The site on anaphase-promoting complex subunit 10 posed an awkward chemical problem. It is built mostly of loops, with acidic and basic side chains scattered around two tyrosines, so a binder has to match a patchwork of polar groups that water already solvates well.

The target sequence: MTTDKEQGDGRREVGDDAVWSLSSAKPGNGVDQLRDNSVDTYWQSDGVQPHLVNIQFSRKMAVKEVALYLDYKLDESYTPKKVAIRSGSTVHDLKEIHVQHIAEPSGWISIPLCSDEEQAPLRTFFLQIVILAMHQNGRDTHIRQVKIYAPRETNVLDWTIPEATTPQFAAYSCIR

The starting design, a 73-residue minibinder: MSLKEMEKRVDRLEDAVVRLVRAARQEGGVSASNLASERDRRIYELLSEIERQAHRLKALVDKLVDIEEEANQ

Predicted structure:
Amino acid sequence: MTTDKEQGDGRREVGDDAVWSLSSAKPGNGVDQLRDNSVDTYWQSDGVQPHLVNIQFSRKMAVKEVALYLDYKLDESYTPKKVAIRSGSTVHDLKEIHVQHIAEPSGWISIPLCSDEEQAPLRTFFLQIVILAMHQNGRDTHIRQVKIYAPRETNVLDWTIPEATTPQFAAYSCIR
Amino acid sequence: MSLKEMEKRVDRLEDAVVRLVRAARQEGGVSASNLASERDRRIYELLSEIERQAHRLKALVDKLVDIEEEANQ
Repeated sequence: MTTDKEQGDGRREVGDDAVWSLSSAKPGNGVDQLRDNSVDTYWQSDGVQPHLVNIQFSRKMAVKEVALYLDYKLDESYTPKKVAIRSGSTVHDLKEIHVQHIAEPSGWISIPLCSDEEQAPLRTFFLQIVILAMHQNGRDTHIRQVKIYAPRETNVLDWTIPEATTPQFAAYSCIR
Repeated sequence: MSLKEMEKRVDRLEDAVVRLVRAARQEGGVSASNLASERDRRIYELLSEIERQAHRLKALVDKLVDIEEEANQ
């Protein structure tokens, strides 16, 4: 159940609609920690670089922002310094759409994925966060939380009225 | 003891220290709220330093492994 509305900044967190996987993870420091809404837990990699977060939606999603919670004071050499965002339909056709450099972070880092000219969100089936480098030439990485934001849905039923179920009580069932 | 075995043991030590810090924060009520007193703030900061030192220890062991791997090239 969505809460609801994210009235303040016009965004809705959609990470729960995706299947998450990691290129590697230390046992007990994996997807569950990355998505548990706690900044005291973290994903920790334990495999070869680059370290990857894979986010696969079951349908094409409008995504305007990827947010990472990072803490350089605690994580030091585990802290991401340079990350890339890749987008595509599957793991096999991903294209790099953004590179973000991260100085010494202390909190949420916001990576916008909208076009500057049109403010249009990225529409994609698959997102991949690529940890290209860690501070202090670290081998492995920590990310304490990841959130994926879509634009706020302003009135889904009204947008579908011309074509779908409507306030007119159109009793329409799915075609099989 | 090999560097590989040392790496495994230090990894487990890092885990144990982090778990202890998190448990101490929860029991002391210092991690979830504003820090109501100077004493609570100081406890929180010391627990954070303990966690940081565990990460630094692991990072040093990683560097030792990297040095050994370079020597074997």

Nothing was tested at the bench; the structures and all effects on binding were computed.

At the start, the binder's first helix presented E7 to target R139, D11, E14 and D15 to target K26, and R25 to target D40. Its second helix paired R52 and R56 with target E76, laid H55 against target Y42, Y78 and H142, and brought D62 and D66 up to target R139. Each variant was compared with its parent, the best design up to that point.

The predicted effect of changing R to N at position 56 was to weaken binding. In the parent, this second-helix arginine lay against target E76 and formed a salt bridge with it. Asparagine is shorter and neutral, so it presumably gave up that pairing, although the variant could not be placed reliably on the target.

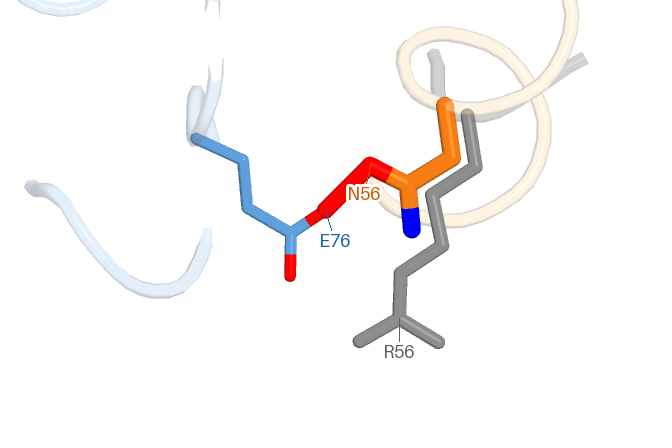
R to N at position 56 beside target E76, with the old side chain gray, the new one orange and the target blue. Throughout, dashed lines are the polar contacts of just the one model drawn; the discussion ignores those that don't recur across predictions.

Between the parent and a variant with D to E at position 15 and R to M at position 25, the better predicted binder was the parent. On the first helix, D15 had rested on target K26 and R25 had paired with target D40. The new geometry was uncertain. Methionine cannot form a salt bridge, but the longer acid may also have contributed.

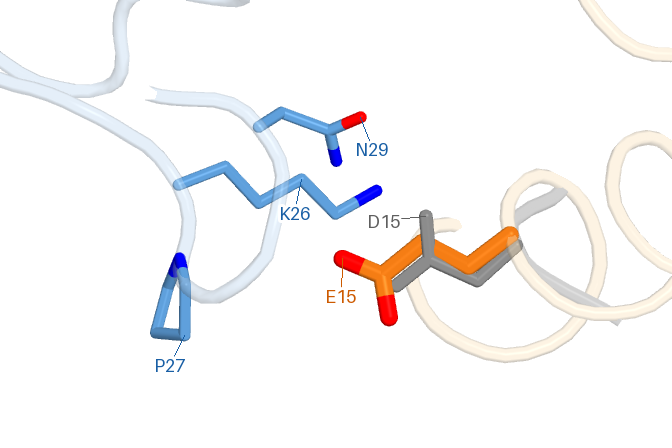
D to E at position 15, overlaid on the parent's pose, with target K26, P27 and N29.

G to H at position 28 with A to E at position 36 was predicted to be strongly affinity-enhancing. Neither binder position, one in the first helix and one in the loop, held a lasting contact with the target before or after. Binder R22 gained a hydrogen bond to target N29, which suggests an indirect effect, but the contacts did not explain so large a gain. Both changes were carried forward.

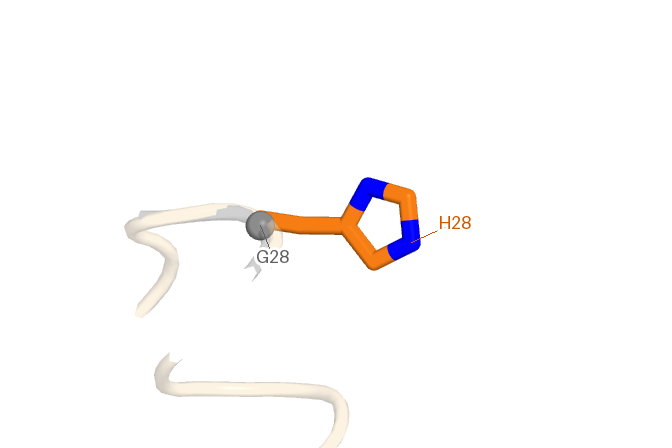
G to H at binder position 28, with the old binder overlaid on the new pose and no target residue near enough to draw.

A was changed to E at position 32, and the computed outcome was a steep decline in binding. This loop alanine had made a backbone hydrogen bond to target D40. The variant had no well-defined placement, but a larger, negative side chain next to an aspartate plausibly brought crowding, repulsion or both.

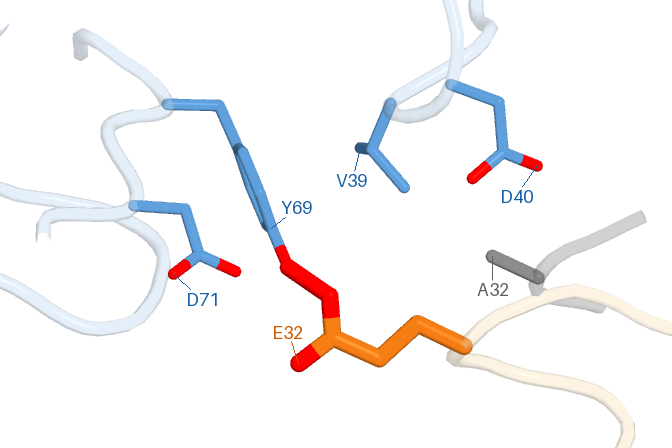
A to E at position 32, with target V39, D40, Y69 and D71.

R to K at position 25 with H to V at position 55 was expected to make the binder far less potent. R25 had hydrogen-bonded to the backbone of target D40, while H55 had bonded to target Y42 and nestled against Y78 and H142. No clear bound arrangement emerged. Valine lacks histidine's polar ring and lysine lacks arginine's broad set of donors, so either change could have been costly.

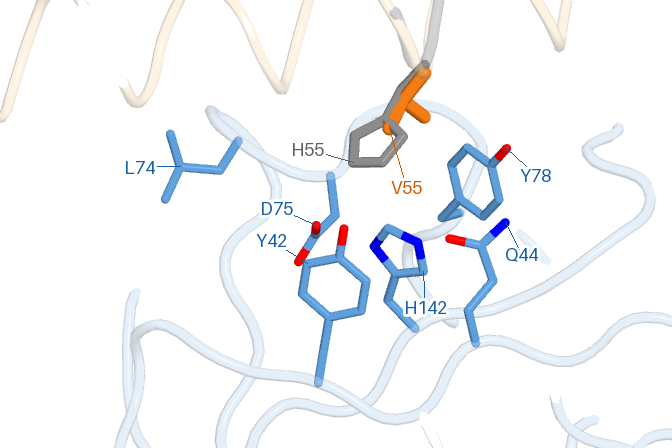
H to V at position 55, overlaid on the parent's pose, with target residues including Y42, Y78 and H142.

R to F at position 22 with R to Y at position 52 was predicted to weaken binding greatly. R22 had hydrogen-bonded to target N29 and the backbone of target G28, and R52 had lain across target L74 and paired with E76. The binder now sat differently, with F22 against target Q56, F57 and S58, and Y52 without a stable partner. The rings apparently could not replace the polar contacts holding the original orientation.

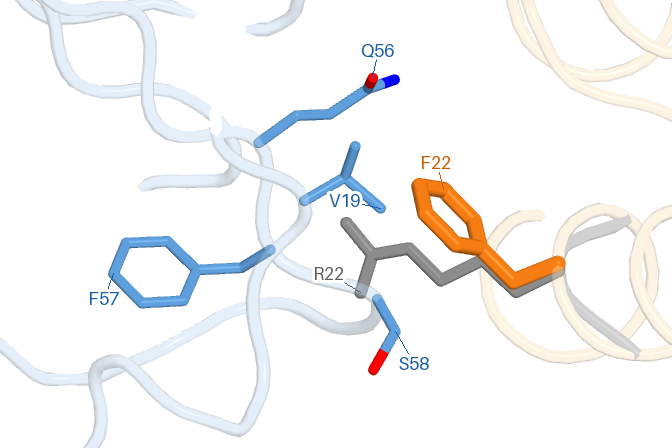
R to F at position 22, with the old binder overlaid on the new pose, near target V19, Q56, F57 and S58.

Set against A to M at position 32 with R to H at position 56, the parent was by far the better modelled binder. A32 had bonded through its backbone to target D40, and R56 had formed a salt bridge with target E76. The new contacts could not be trusted, but histidine, like asparagine, probably lacked the necessary reach and charge, and methionine may have crowded the loop.

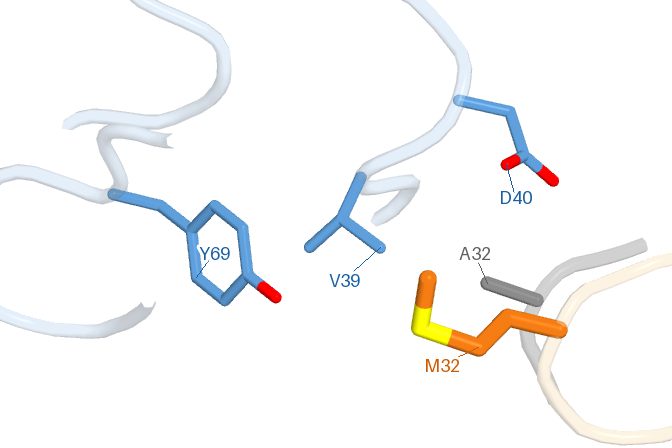
A to M at position 32, overlaid on the parent's pose, with target V39, D40 and Y69.

S to H at position 31 with N to Q at position 72 was computed to be affinity-reducing. Loop position 31 only grazed target D40 with either side chain, and position 72, at the end of the second helix, had no persistent partner in either design. The contacts left this loss unexplained.

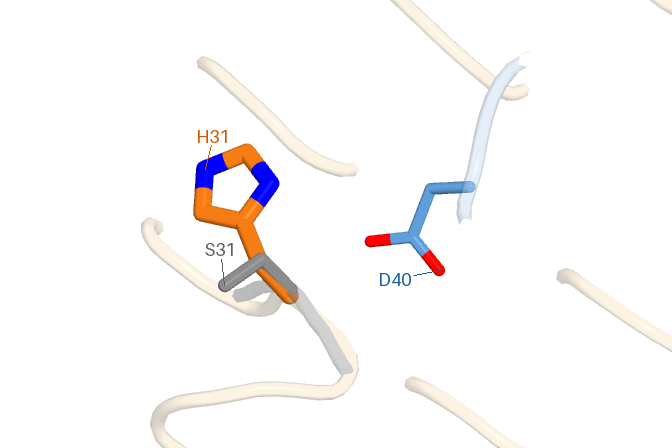
S to H at position 31 beside target D40.

R was changed to Q at position 52 and K to S at position 58, and predicted binding fell sharply. R52 had covered target L74 and formed an ion pair with E76, whereas K58 had only brushed target Y78 and D140. That makes the arginine the likelier source of the loss, but the changes were not separated and the variant's position was unresolved.

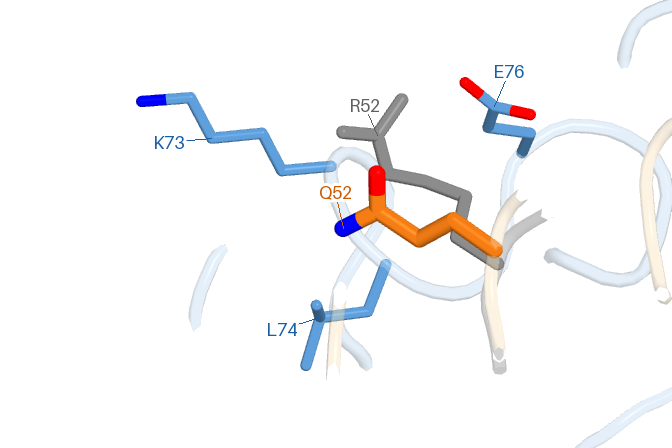
R to Q at position 52, overlaid on the parent's pose, with target K73, L74 and E76.

R to M at position 22 with A to S at position 32 was predicted to leave the binder much less potent. S32 kept the backbone bond to target D40. M22 lost the hydrogen bonds to target G28 and N29 and scarcely reached T41, where arginine had rested. Farther away, binder D11 lost its backbone bond to target K26, and binder D62 let go of target R139. Losing arginine's donors may have loosened the wider interface, though serine could share the blame.

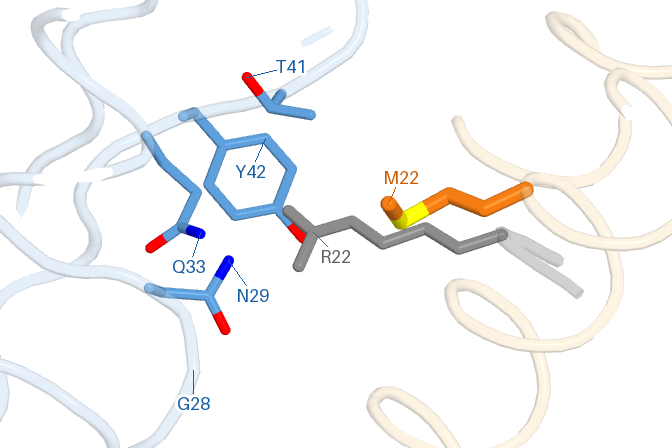
R to M at position 22, with target G28, N29, Q33, T41 and Y42.

The expected effect of S to N at position 31 with S to T at position 48 was stronger binding. Before and after, position 31 skimmed target D40 and position 48, on the second helix, skimmed target L74. Threonine's extra methyl group might suit a neighbouring leucine, but the contacts showed no clear cause. This variant became the parent.

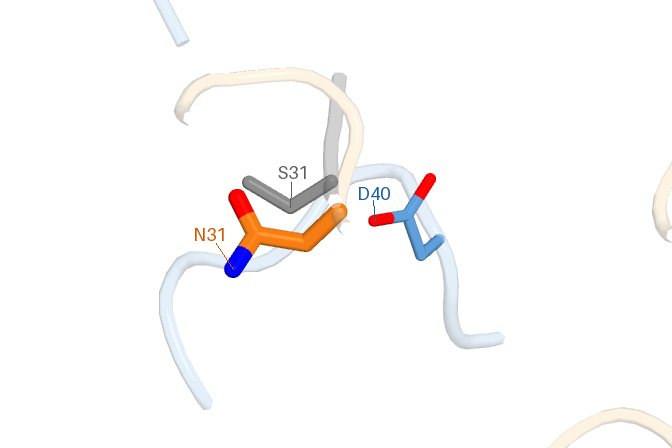
S to N at position 31 beside target D40.

Of the new parent and a variant with E to D at position 51 and R to P at position 52, the parent was predicted to bind far better. E51 had leaned on target Y42 and hydrogen-bonded to it, while R52 had lain along target L74 and E76. The variant found no dependable fit. Proline probably disturbed the second helix, and the shorter aspartate may have missed the tyrosine.

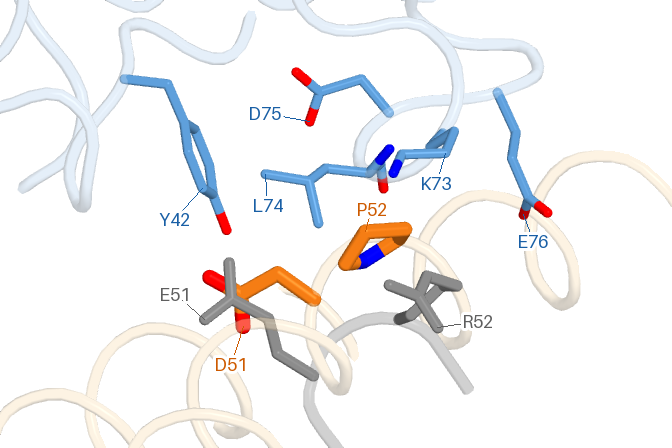
E to D at position 51 and R to P at position 52, overlaid on the parent's pose, with target residues including Y42, L74 and E76.

E to D at position 14 was modelled as severely affinity-reducing. From the first helix, E14 had formed a salt bridge with target K26 and hydrogen bonds with Q44 and Y78. With aspartate, the complex was poorly defined. Since this single change kept the charge and removed only a methylene group, reach probably mattered, although aspartate is also less comfortable in a helix.

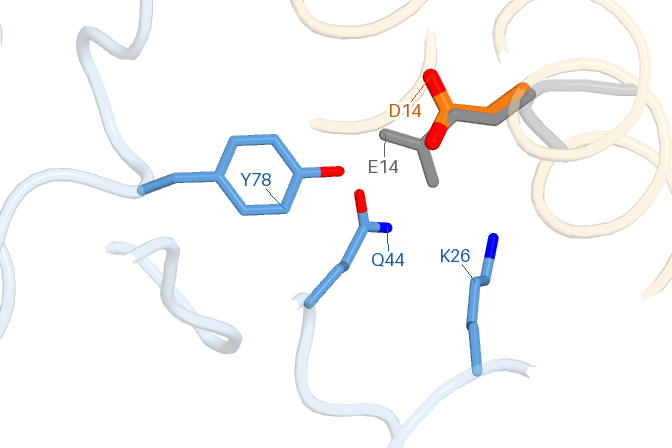
E to D at position 14, overlaid on the parent's pose, with target K26, Q44 and Y78.

D was changed to N at position 15, and the predicted outcome was an improvement in binding. In this parent, D15 made only glancing contact with target K26 and N29, whereas N15 settled against K26 and hydrogen-bonded to it. With binder D11 and E14 already nearby, a neutral amide may have engaged the lysine without concentrating more negative charge. The change was kept.

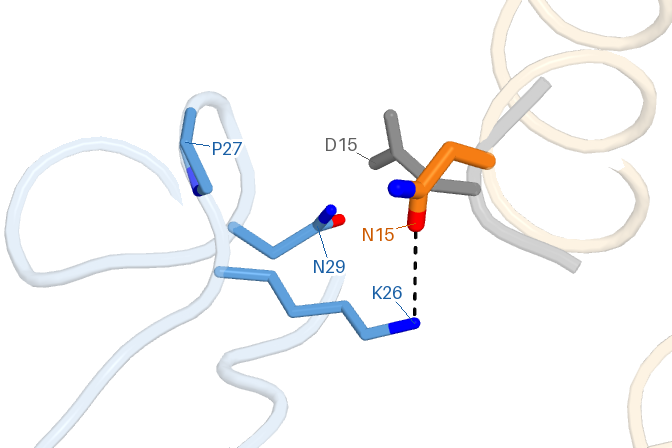
D to N at position 15, with target K26, P27 and N29.

V to L at position 18 with R to A at position 25 was expected to render the binder far less potent. V18, on the first helix, had lightly touched target N29 and Y42, and R25 had lain against target D40 and bonded to its backbone. No reliable picture of the variant complex emerged. Alanine cannot supply that side-chain bond, and leucine may have been too bulky for the gap.

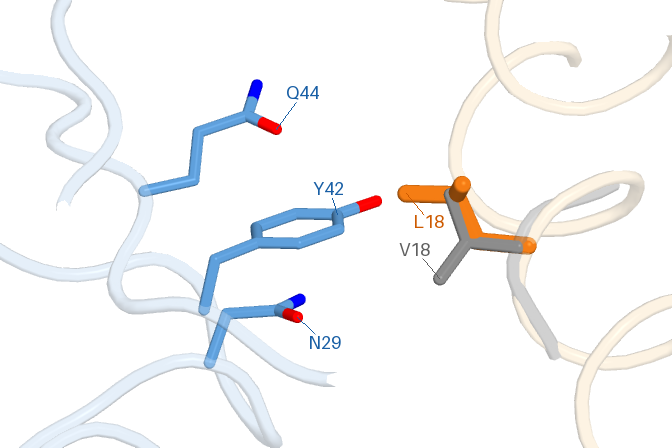
V to L at position 18, overlaid on the parent's pose, with target N29, Y42 and Q44.

L to F at position 3 with A to R at position 59 was computed to weaken binding. Position 3 had no regular target partner either way. On the second helix, A59 had just reached target S77 and Y78, while R59 lay against S77 and hydrogen-bonded to it and to the backbone of target Q136. Binder D62 also gained a backbone bond to target R139. These added contacts did not explain the decline; perhaps confining a long, charged side chain cost more than it returned, or the phenylalanine acted indirectly.

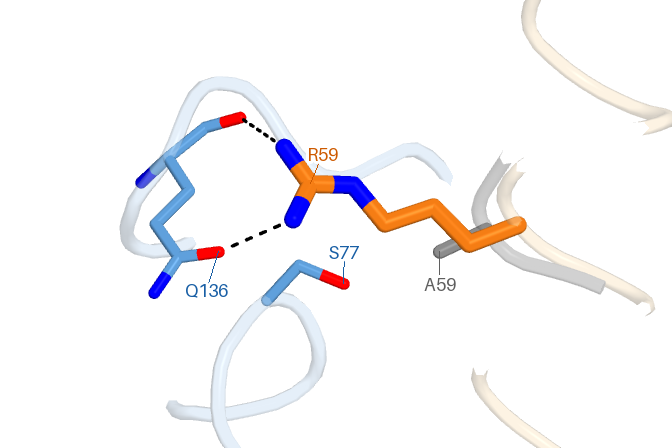
A to R at position 59, with target S77 and Q136.

Compared with E to L at position 7 plus Y to T at position 44, the parent was much the better predicted binder. E7 had formed a salt bridge with target R139, and Y44, on the second helix, had rested on target D40 and hydrogen-bonded to it. The variant's placement was doubtful. Leucine has no charge and threonine little reach, so both ends of the interface may have suffered.

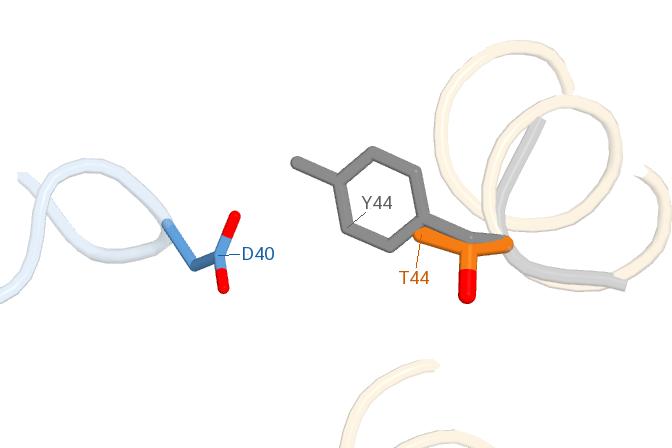
Y to T at position 44, overlaid on the parent's pose, beside target D40.

N to S at position 31 was predicted to be roughly affinity-neutral. Both side chains made only marginal contact with target D40, and the parent kept N31. Because restoring serine made so little difference, the earlier paired gain probably owed more to T48, although this comparison was made with N15 already present.

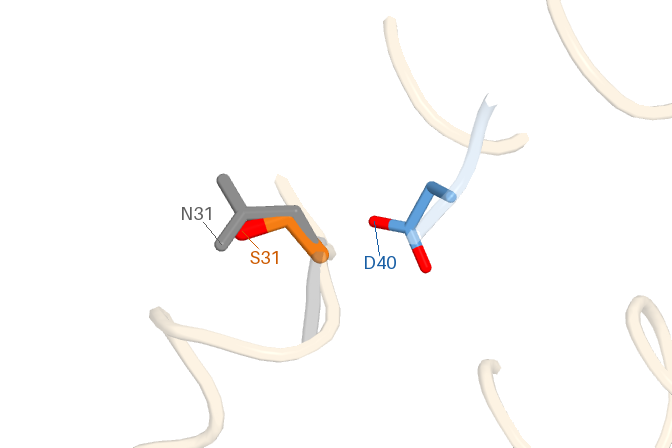
N to S at position 31 beside target D40.

The best design overall carried G to H at position 28, A to E at position 36, S to N at position 31, S to T at position 48 and D to N at position 15. It was predicted to bind far better than the start, through a confidently modelled interface.

Its sequence: MSLKEMEKRVDRLENAVVRLVRAARQEHGVNASNLESERDRRIYELLTEIERQAHRLKALVDKLVDIEEEANQ

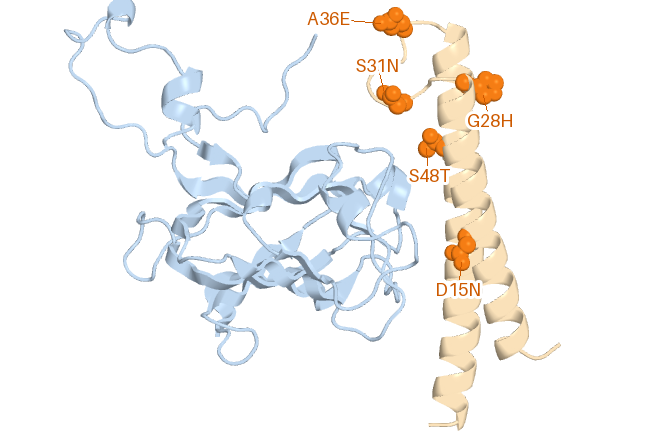
The whole final complex, with the target pale blue, the binder pale orange and the side chains that differ from the start as orange spheres.

The predictions favored polar side chains matched to this target in length as well as charge. On the binder's first helix, that meant glutamate at 14 to span target K26, Q44 and Y78, and a neutral amide at 15 beside the same lysine. On the second, it meant arginine at 56 for target E76. Single changes supported each of these, as well as alanine over glutamate at loop position 32, next to target D40.

Paired changes and the modelled contacts pointed, less certainly, to arginines at binder positions 22, 25 and 52, facing target N29, D40 and E76 respectively. They also favored binder Y44 against target D40, binder E51 and H55 around target Y42, and acids at binder positions 7, 62 and 66 around target R139. Where tried, variants that shortened these side chains, swapped them for hydrophobic ones or put proline in the second helix were predicted to bind worse, and extra hydrogen bonds were no guarantee of a gain. The predictions favored preserving this polar network and seeking improvement at its margins.